Tuning a minibinder against a Reyranella nucleotidyltransferase domain

Target, a nucleotidyltransferase domain-containing protein from Reyranella sp.: MINMSVRQSDVLDRMVARVVSAMAPEAIYLFGSRARGDANADSDYDLLVIVSDNAPPELRSLSVTADIPRDPGISLDIVPCRRSVFERRRNDIGTLSYLATHEGHLVYGQ

Starting minibinder, 89 residues: MNIFELFFRFLEKLRAEDIQEPFFDRFLEELKKVIEADGDEKEKYRLFKEFFEKYIDAILDLLQSYLSAHRFLSVYRVFRKFFDLLKKQ

Predicted structure:
């Protein structure tokens, strides 16, 4: 695989690691312009973070997601989603779960 | 305009443009109770933080079901900004 941007790959890897540490997710999808390949340097990183229905609800709270450190100058959206919601909605056109499934990339877990 | 009224106006606009559902009307009613409560600015911030902690994650979960992906992301970013402002108090 040819990495077209080492800086973008390093940013994504760091953010995935931080999300895993903070939220203990089952899976993370990258979606949005960076997943489609039409991003520029100022584009957001958009992550859909799949969390077990049995996980403590605070692990998917704004308190937890807001406190995950970002690299300077990087816009990162961390959107939690319960596993049951993801599986129910991933074929519902127009939802985040559909977008992640059909044009996103699984970057962690299953 | 104070942060409480700004958030309420944002939610009223969201309701008018995107969400006309009983669950969202209920959340607006609960927020209005916080805005109309007696007390000084410090007490109002305390009540608003409690409201936010109690309802906001449930509201976001439900809104994900009713909004398009793009619209939901823009709303999520606004909620994140209000959360960050509350933390500075």
């Amino acid at each position: 695989m040819i990495n077209m941007s080492v800086r973008q790959s390093d940013v994504l890897d760091r953010m995935v690691a931080r999300v895993v540490s903070a939220m203990a997710p089952e899976a993370i999808y990258l979606f949005g312009s960076r997943a489609r390949g039409d991003a520029n340097a100022d584009s957001d990183y958009d992550l859909l973070v799949i969390v077990s229905d049995n996980a403590p609800p605070e692990l998917r709270s704004l308190s937890v997601t807001a406190d995950i450190p970002r690299d300077p100058g990087i816009s990162l959206d961390i959107v939690p989603c319960r596993r049951s919601v993801f599986e129910r909605r991933r074929n519902d056109i127009g939802t985040l779960s559909y977008l992640a499934t059909h044009e996103g990339h699984l970057v962690y877990g299953q | 305009m104070n942060i409480f009224e700004l958030f309420f106006r944002f939610l009223e606009k969201l309701r008018a443009e995107d969400i006309q559902e009983p669950f969202f009307d209920r959340f607006l009613e609960e927020l209005k109770k916080v805005i109309e409560a007696d007390g000084d600015e410090k007490e109002k911030y305390r009540l608003f933080k409690e409201f936010f902690e109690k309802y906001i994650d449930a509201i976001l979960d439900l809104l994900q079901s009713y909004l398009s992906a793009h619209r939901f992301l823009s709303v999520y970013r606004v909620f994140r900004k209000f959360f960050d402002l509350l933390k500075k108090q």

The target site combines a hydrophobic surface, including Leu62, Val79, Pro80, Val85 and Leu96, with charged residues such as Asp46, Arg60, Asp67, Asp77 and Arg82. The binder meets it with its third and fourth helices. All structures and binding effects are evaluated in silico, not measured. Each mutant is built on and compared with the baseline, the best design so far, and substitutions are always in the binder.

The first mutant combines Asp61 to Asn, Arg80 to His and Phe83 to Leu. Asp61 forms a salt bridge with target Arg82, Arg80 hydrogen-bonds to the backbone of target Ala66, and Phe83 covers target Leu62, Ser63 and Ala66. The set is computed to be unfavorable. His80 packs against target Leu62, Thr65 and Ala66, but neutral Asn61 loses the bridge and Leu83 reaches only target Leu62. Either loss could matter.

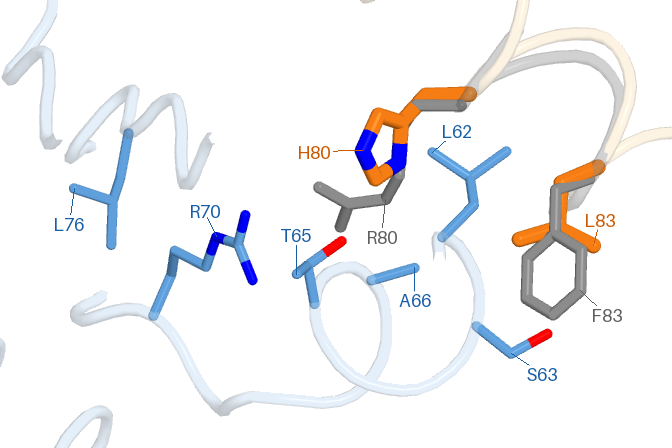
Arg80 to His and Phe83 to Leu near target Leu62, Ser63 and Ala66, with old side chains gray, new ones orange and target residues blue. Throughout, dashed lines are the polar contacts of just the one model drawn; the text goes by what most predictions agree on, which may be fewer bonds.

Next come Asp57 to Glu and Arg77 to Tyr. Asp57 contacts target Ser61 and the Leu62 backbone, while Arg77 pairs with target Asp44, Asp46 and Asp77. The predicted effect is negative. Glu57 only grazes the target and Tyr77 finds no stable partner. Removing a positive charge from an acidic cluster is the likelier cost.

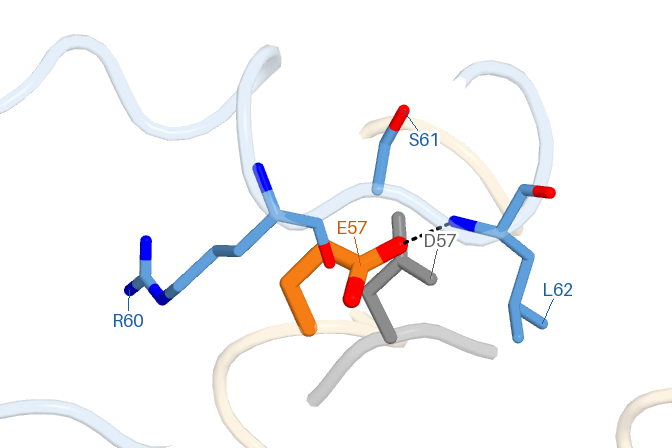
Asp57 to Glu beside target Arg60, Ser61 and Leu62.

Gln64 to Phe is paired with Lys87 to Glu. Gln64 rests on target Leu96, and Lys87 bridges to target Asp67. This mutant is computed to be favorable and becomes the baseline. Glu87 gives up the bridge, but Phe64 nestles among target Leu48, Cys81, Val85 and Leu96. Burying a ring in this hydrophobic pocket probably outweighs the loss.

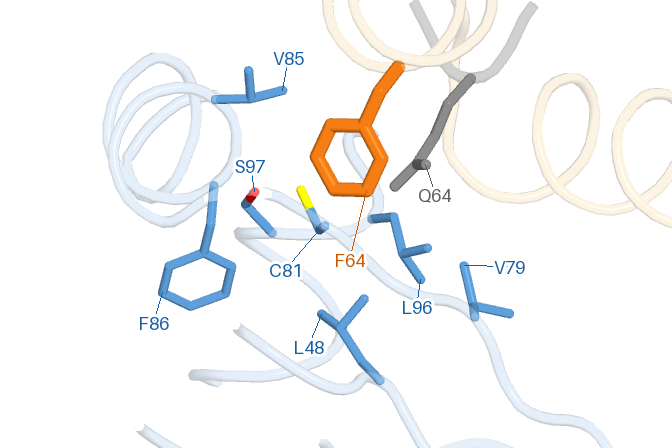
Gln64 to Phe among target Leu48, Cys81, Val85 and Leu96.

Asp57 to Glu returns with Arg80 to Lys and Phe83 to His. In this baseline Asp57 pairs with target Arg60, Arg80 hydrogen-bonds to target Thr65 and the Leu62 backbone, and Phe83 lies on target Leu62 and Ser63. The predicted effect is positive, and all three are carried forward. Glu57 lies against target Arg60 and Ser61, Lys80 forms a salt bridge with target Asp77, and His83 keeps the ring's packing while hydrogen-bonding to target Ser63. The new polar interactions plausibly supply the gain.

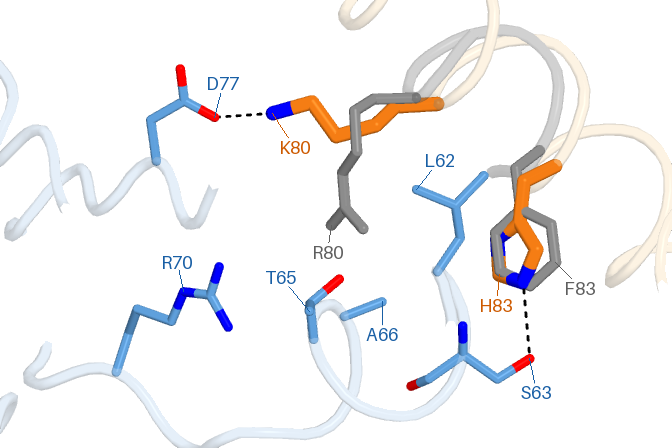
Arg80 to Lys and Phe83 to His near target Leu62, Ser63 and Asp77.

Another mutant carries Ala69 to Asp and Glu87 to Asn. Ala69 makes a backbone hydrogen bond with target Gly94 and sits against target Thr95 and Leu96, whereas Glu87 just brushes target Ser63. The predicted effect is strongly negative, and no reliable binding geometry emerges. Disturbing the close fit at position 69 is the more likely cause.

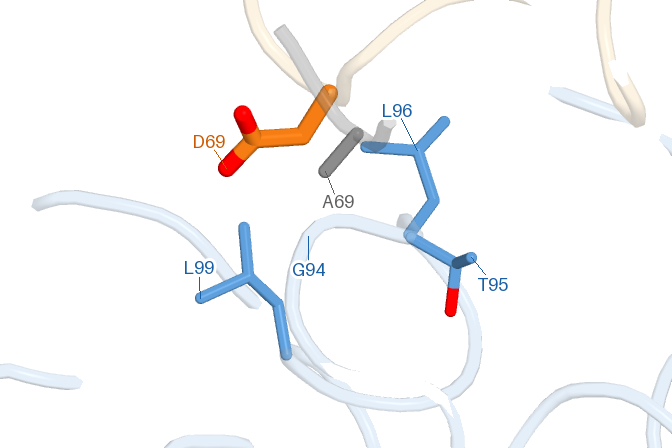
Ala69 to Asp beside target Gly94, Thr95 and Leu96.

Arg9 to Ala, Gln20 to Asp and Ile56 to Ala alter two residues without lasting target contacts and one, Ile56, that skims target Leu62. The computed effect is neutral, so the baseline stays. Ala56 skims the same leucine and the others remain unengaged, suggesting that these side chains contribute little.

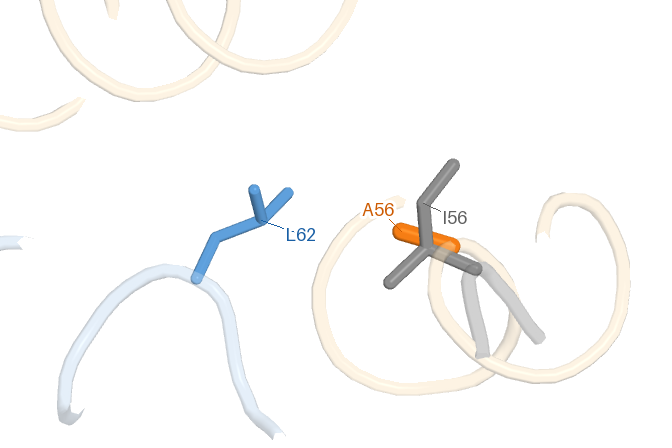
Ile56 to Ala near target Leu62.

Leu67 to Asn and Ser68 to Glu change the loop between the contacting helices, where Leu67 lightly touches target Arg89 and Ser68 target Gly94. The pair is computed to be strongly unfavorable. Asn67 grazes target Thr95, Glu68 packs against target Gly94, and target Arg60 trades binder Asp61 for Glu57. These shifts hardly explain so large a drop, though the loop may help position Ala69.

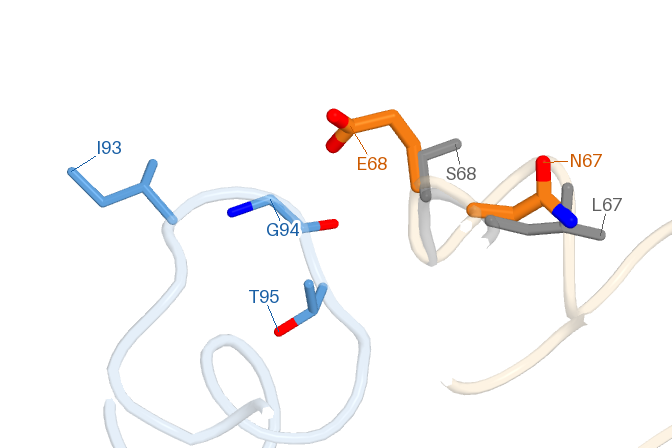
Leu67 to Asn and Ser68 to Glu near target Ile93, Gly94 and Thr95.

Glu57 to Lys, Ala69 to Gly and His83 to Phe replace residues touching target Arg60, the Gly94 loop and Ser63, respectively. Their predicted effect is sharply negative, leaving the complex uncertain. Lysine may repel target Arg60, glycine loses a packing methyl and can loosen a helix, and phenylalanine cannot make histidine's hydrogen bond. Their shares cannot be separated.

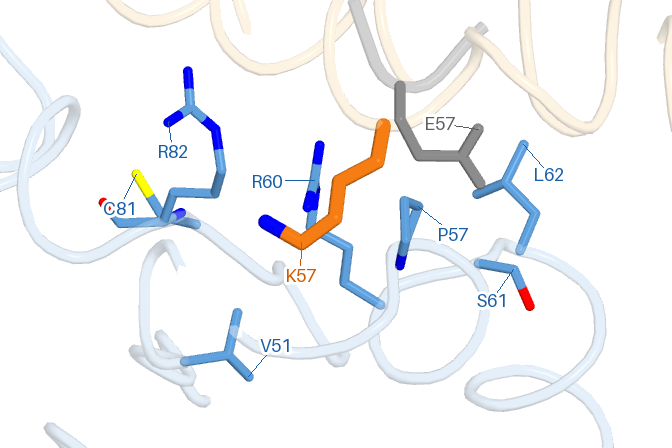
Glu57 to Lys, overlaid on the baseline pose, near target Arg60, Ser61 and Arg82.

Phe52 to Met accompanies Phe64 to Tyr. Phe52 leans on target Leu62, and Phe64 fills the pocket by target Val85. The predicted effect is negligible, and neither is kept. Met52 loses its contact. Tyr64 retains target Cys81, Val85 and Leu96 but exchanges packing with target Leu48 for hydrogen bonds to Ser97. The pocket appears to accept either ring.

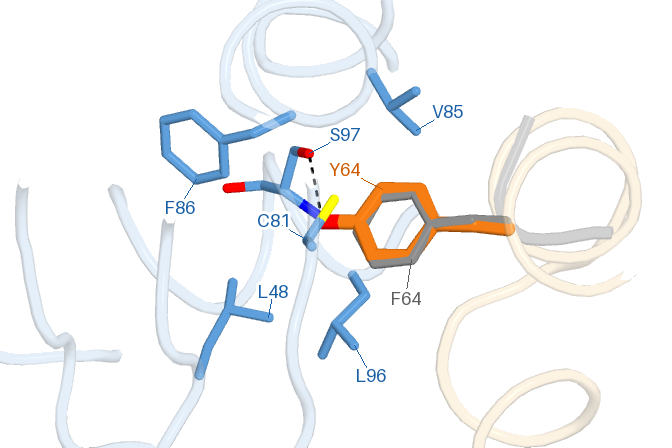
Phe64 to Tyr among target Leu48, Val85, Leu96 and Ser97.

One mutant joins Phe52 to Val, Asp61 to His, Tyr66 to Glu and Ala69 to Leu. Phe52 touches target Leu62, Asp61 bridges target Arg60 and Arg82, Tyr66 brushes target Arg89, and Ala69 abuts the target's Gly94 loop. The combination is computed to be highly unfavorable, with no dependable placement on the target. Losing the acid at 61 and replacing Ala69 are both plausible causes.

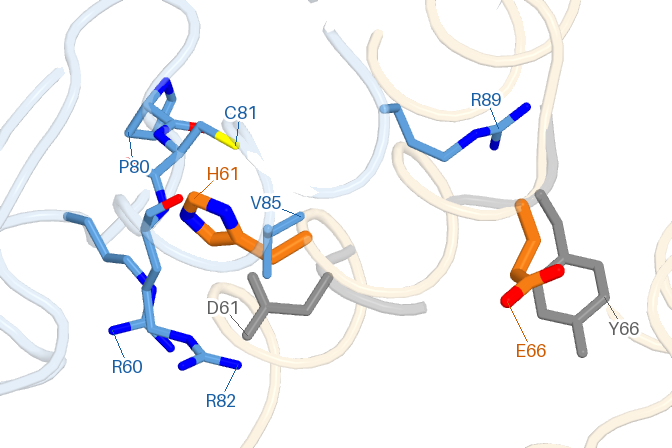
Asp61 to His and Tyr66 to Glu, overlaid on the baseline pose, near target Arg60, Arg82 and Arg89.

Glu57 to Trp, Asp61 to Glu and Ala69 to Met enlarge two residues by target Arg60 and one by target Leu96. Again the predicted effect is strongly negative. Trp57 packs against target Arg60 and Pro80, Glu61 keeps both bridges, and Met69 retains the backbone bond and reaches target Leu99. Binder Leu73 loses target Leu96, perhaps through crowding, but the contacts offer no clear explanation.

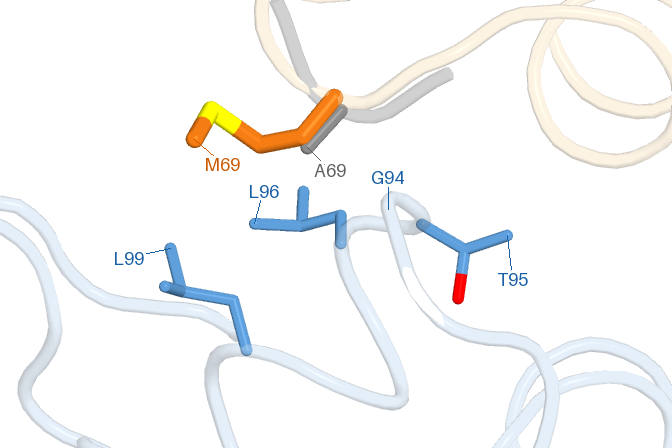
Ala69 to Met beside target Gly94, Leu96 and Leu99.

Phe52 to Tyr, Phe64 to Gln and Leu73 to Arg alter packing against target Leu62, the Val85 pocket, and Phe31 and Leu96, respectively. Together they are computed to be very unfavorable. Tyr52 scarcely reaches the target, while Arg73 keeps its packing and adds bridges to target Asp46 and Asp77. Gln64 bonds to the target Pro80 backbone but leaves Leu48, Val85 and Leu96. Vacating that pocket probably costs more than the polar contacts return.

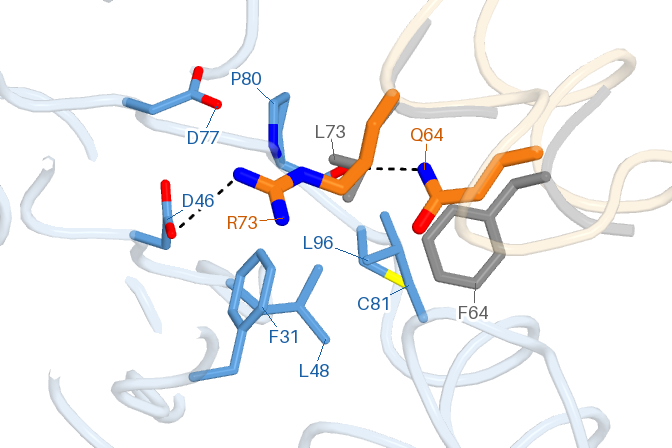
Phe64 to Gln and Leu73 to Arg near target Phe31, Asp46, Asp77 and Leu96.

Asp61 to Glu is now combined with Ser68 to Pro and Tyr76 to Phe. Asp61 bridges target Arg60 and Arg82, Ser68 grazes target Gly94, and Tyr76 lies on target Leu62, Val79 and Pro80 while hydrogen-bonding to the Ile78 backbone. The mutant is computed to be about neutral and is set aside. Glu61 bridges only target Arg82, Pro68 still grazes target Gly94, and Phe76 packs against target Ile78 instead of bonding to it. The hydroxyl seems dispensable.

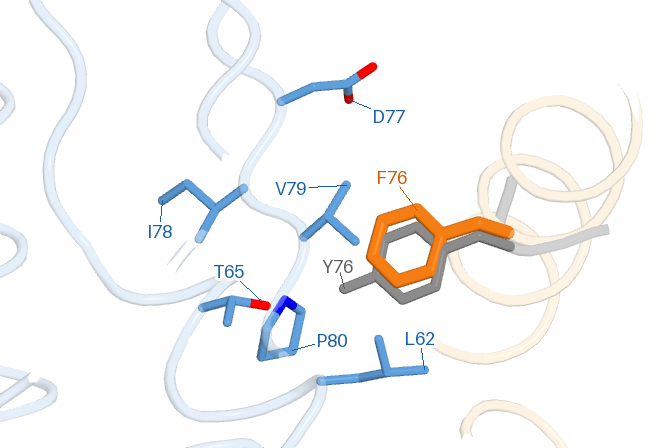
Tyr76 to Phe against target Leu62, Ile78, Val79 and Pro80.

Ile56 to Leu and Glu57 to Asp, at residues near target Leu62 and Arg60, come with Phe64 to Arg and Ala69 to Glu, at residues touching target Leu96. The predicted effect is severely negative, and the binder has no well-defined position. The first two substitutions are conservative, so charges at the largely nonpolar contacts of 64 and 69 are the main suspects.

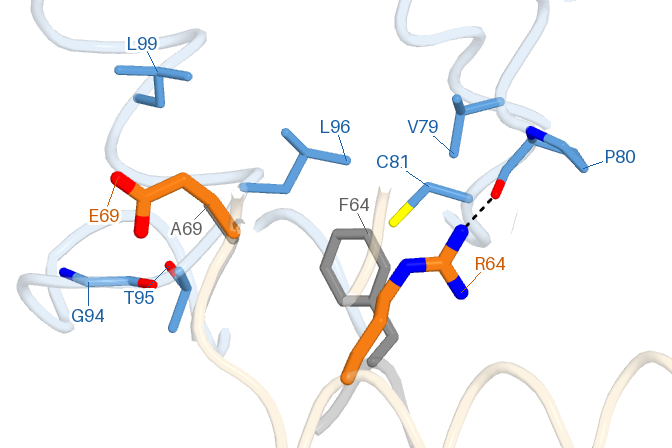
Phe64 to Arg and Ala69 to Glu near target Cys81, Gly94 and Leu96.

Ile56 to Met, Glu57 to Thr, Asp61 to Glu and Leu67 to Val are tested together. Ile56 and Leu67 lightly touch target Leu62 and Arg89, Glu57 meets target Arg60 and Ser61, and Asp61 bridges target Arg60 and Arg82. This set is computed to be unfavorable. Met56 and Glu61 preserve their contacts, Thr57 keeps only target Arg60, and Val67 disengages. Such small differences leave the cause unclear.

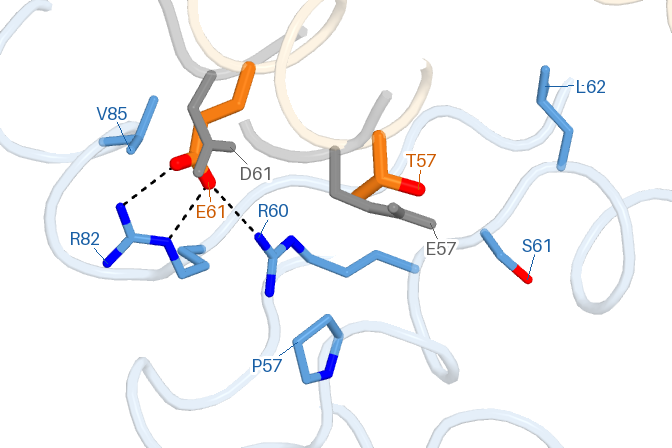
Asp61 to Glu and Glu57 to Thr near target Arg60, Ser61 and Arg82.

Asn2 to Ser and Ile35 to Gly, both outside the interface, join Tyr76 to Phe and Glu87 to Arg. Tyr76 lies along the target's Ile78 to Pro80 strand, and Glu87 brushes target Ser63. The predicted effect is positive, making this the new baseline. Phe76 packs as it did in the earlier neutral mutant, while Arg87 rests on target Ser63 and forms a salt bridge with target Asp67. That restored charge pair is the likeliest contributor, though it is not tested alone.

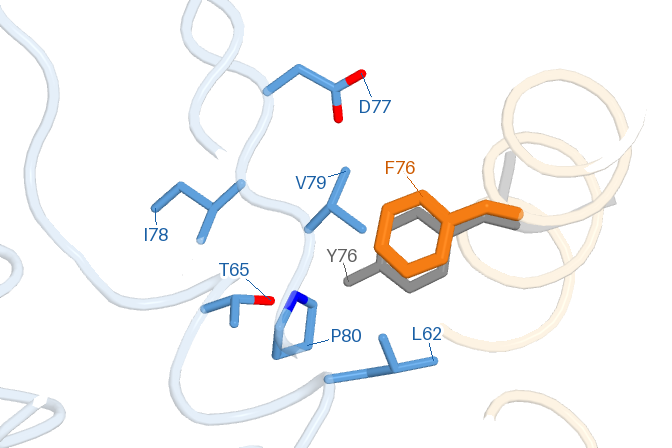
Tyr76 to Phe beside target Leu62, Ile78, Val79 and Pro80.

Glu43 to Lys, Tyr66 to Asn and His70 to Ser replace residues whose only contact is a light one between Tyr66 and target Arg89. The computed effect is essentially nil, and the baseline stands. Asn66 makes the same glancing contact and the others make no steady ones, as expected of peripheral positions.

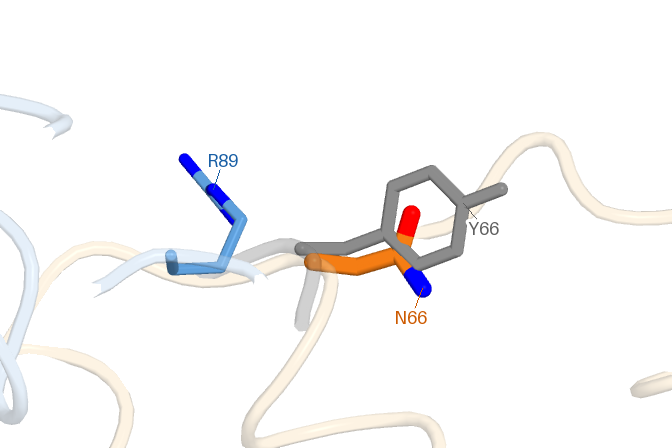
Tyr66 to Asn near target Arg89.

Ala69 to Ile, Phe76 to Ala and Arg87 to Met change the contacts with the target's Gly94 loop, Ile78 to Pro80 strand and Asp67, respectively. The mutant is computed to be strongly unfavorable, with no credible complex. Adding a branched side chain at a close contact, removing a central ring and removing a bridging charge could each contribute.

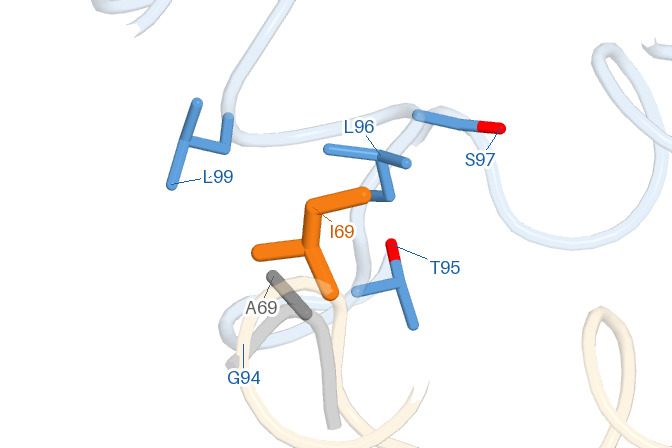
Ala69 to Ile, overlaid on the baseline pose, beside target Gly94, Thr95 and Leu96.

The best design overall differs from the start by Ser2, Gly35, Glu57, Phe64, Phe76, Lys80, His83 and Arg87. It is predicted to bind far better, with a confidently modelled interface.

Final sequence: MSIFELFFRFLEKLRAEDIQEPFFDRFLEELKKVGEADGDEKEKYRLFKEFFEKYIEAILDLLFSYLSAHRFLSVFRVFKKFHDLLRKQ

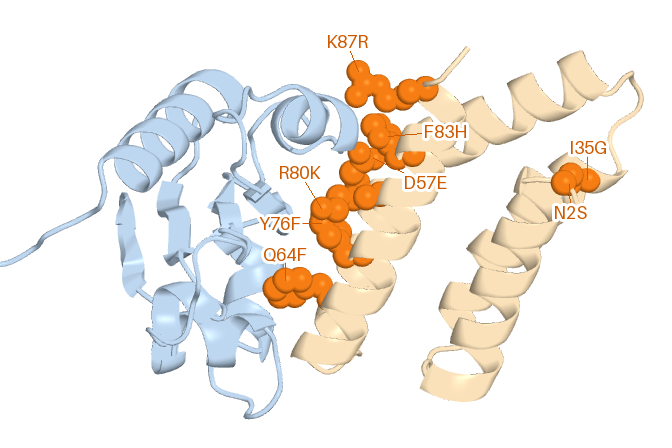
The final complex, with the target pale blue, the binder pale orange and side chains that differ from the start as orange spheres.

The predictions favor a hydrophobic center: Phe or Tyr at binder position 64 in the pocket by target Val85 and Leu96, and either ring at 76 over target Leu62, Val79 and Pro80. Binder Phe72 and Leu73 add packing on target Leu96. They also favor keeping Ala69 against target Gly94, since every mutant that replaces it, whether with a larger or smaller residue, fares much worse, although each carries other substitutions.

Around this center, the predictions favor complementary polar groups: Asp61 toward target Arg60 and Arg82, Arg77 and Lys80 toward the acidic patch at target Asp77, Arg87 toward target Asp67, and His83 bonded to target Ser63. They argue against giving up the ring at 64 or 76, removing the charge at 61 or 77, and placing Asn67 and Glu68 together in the binder's connecting loop.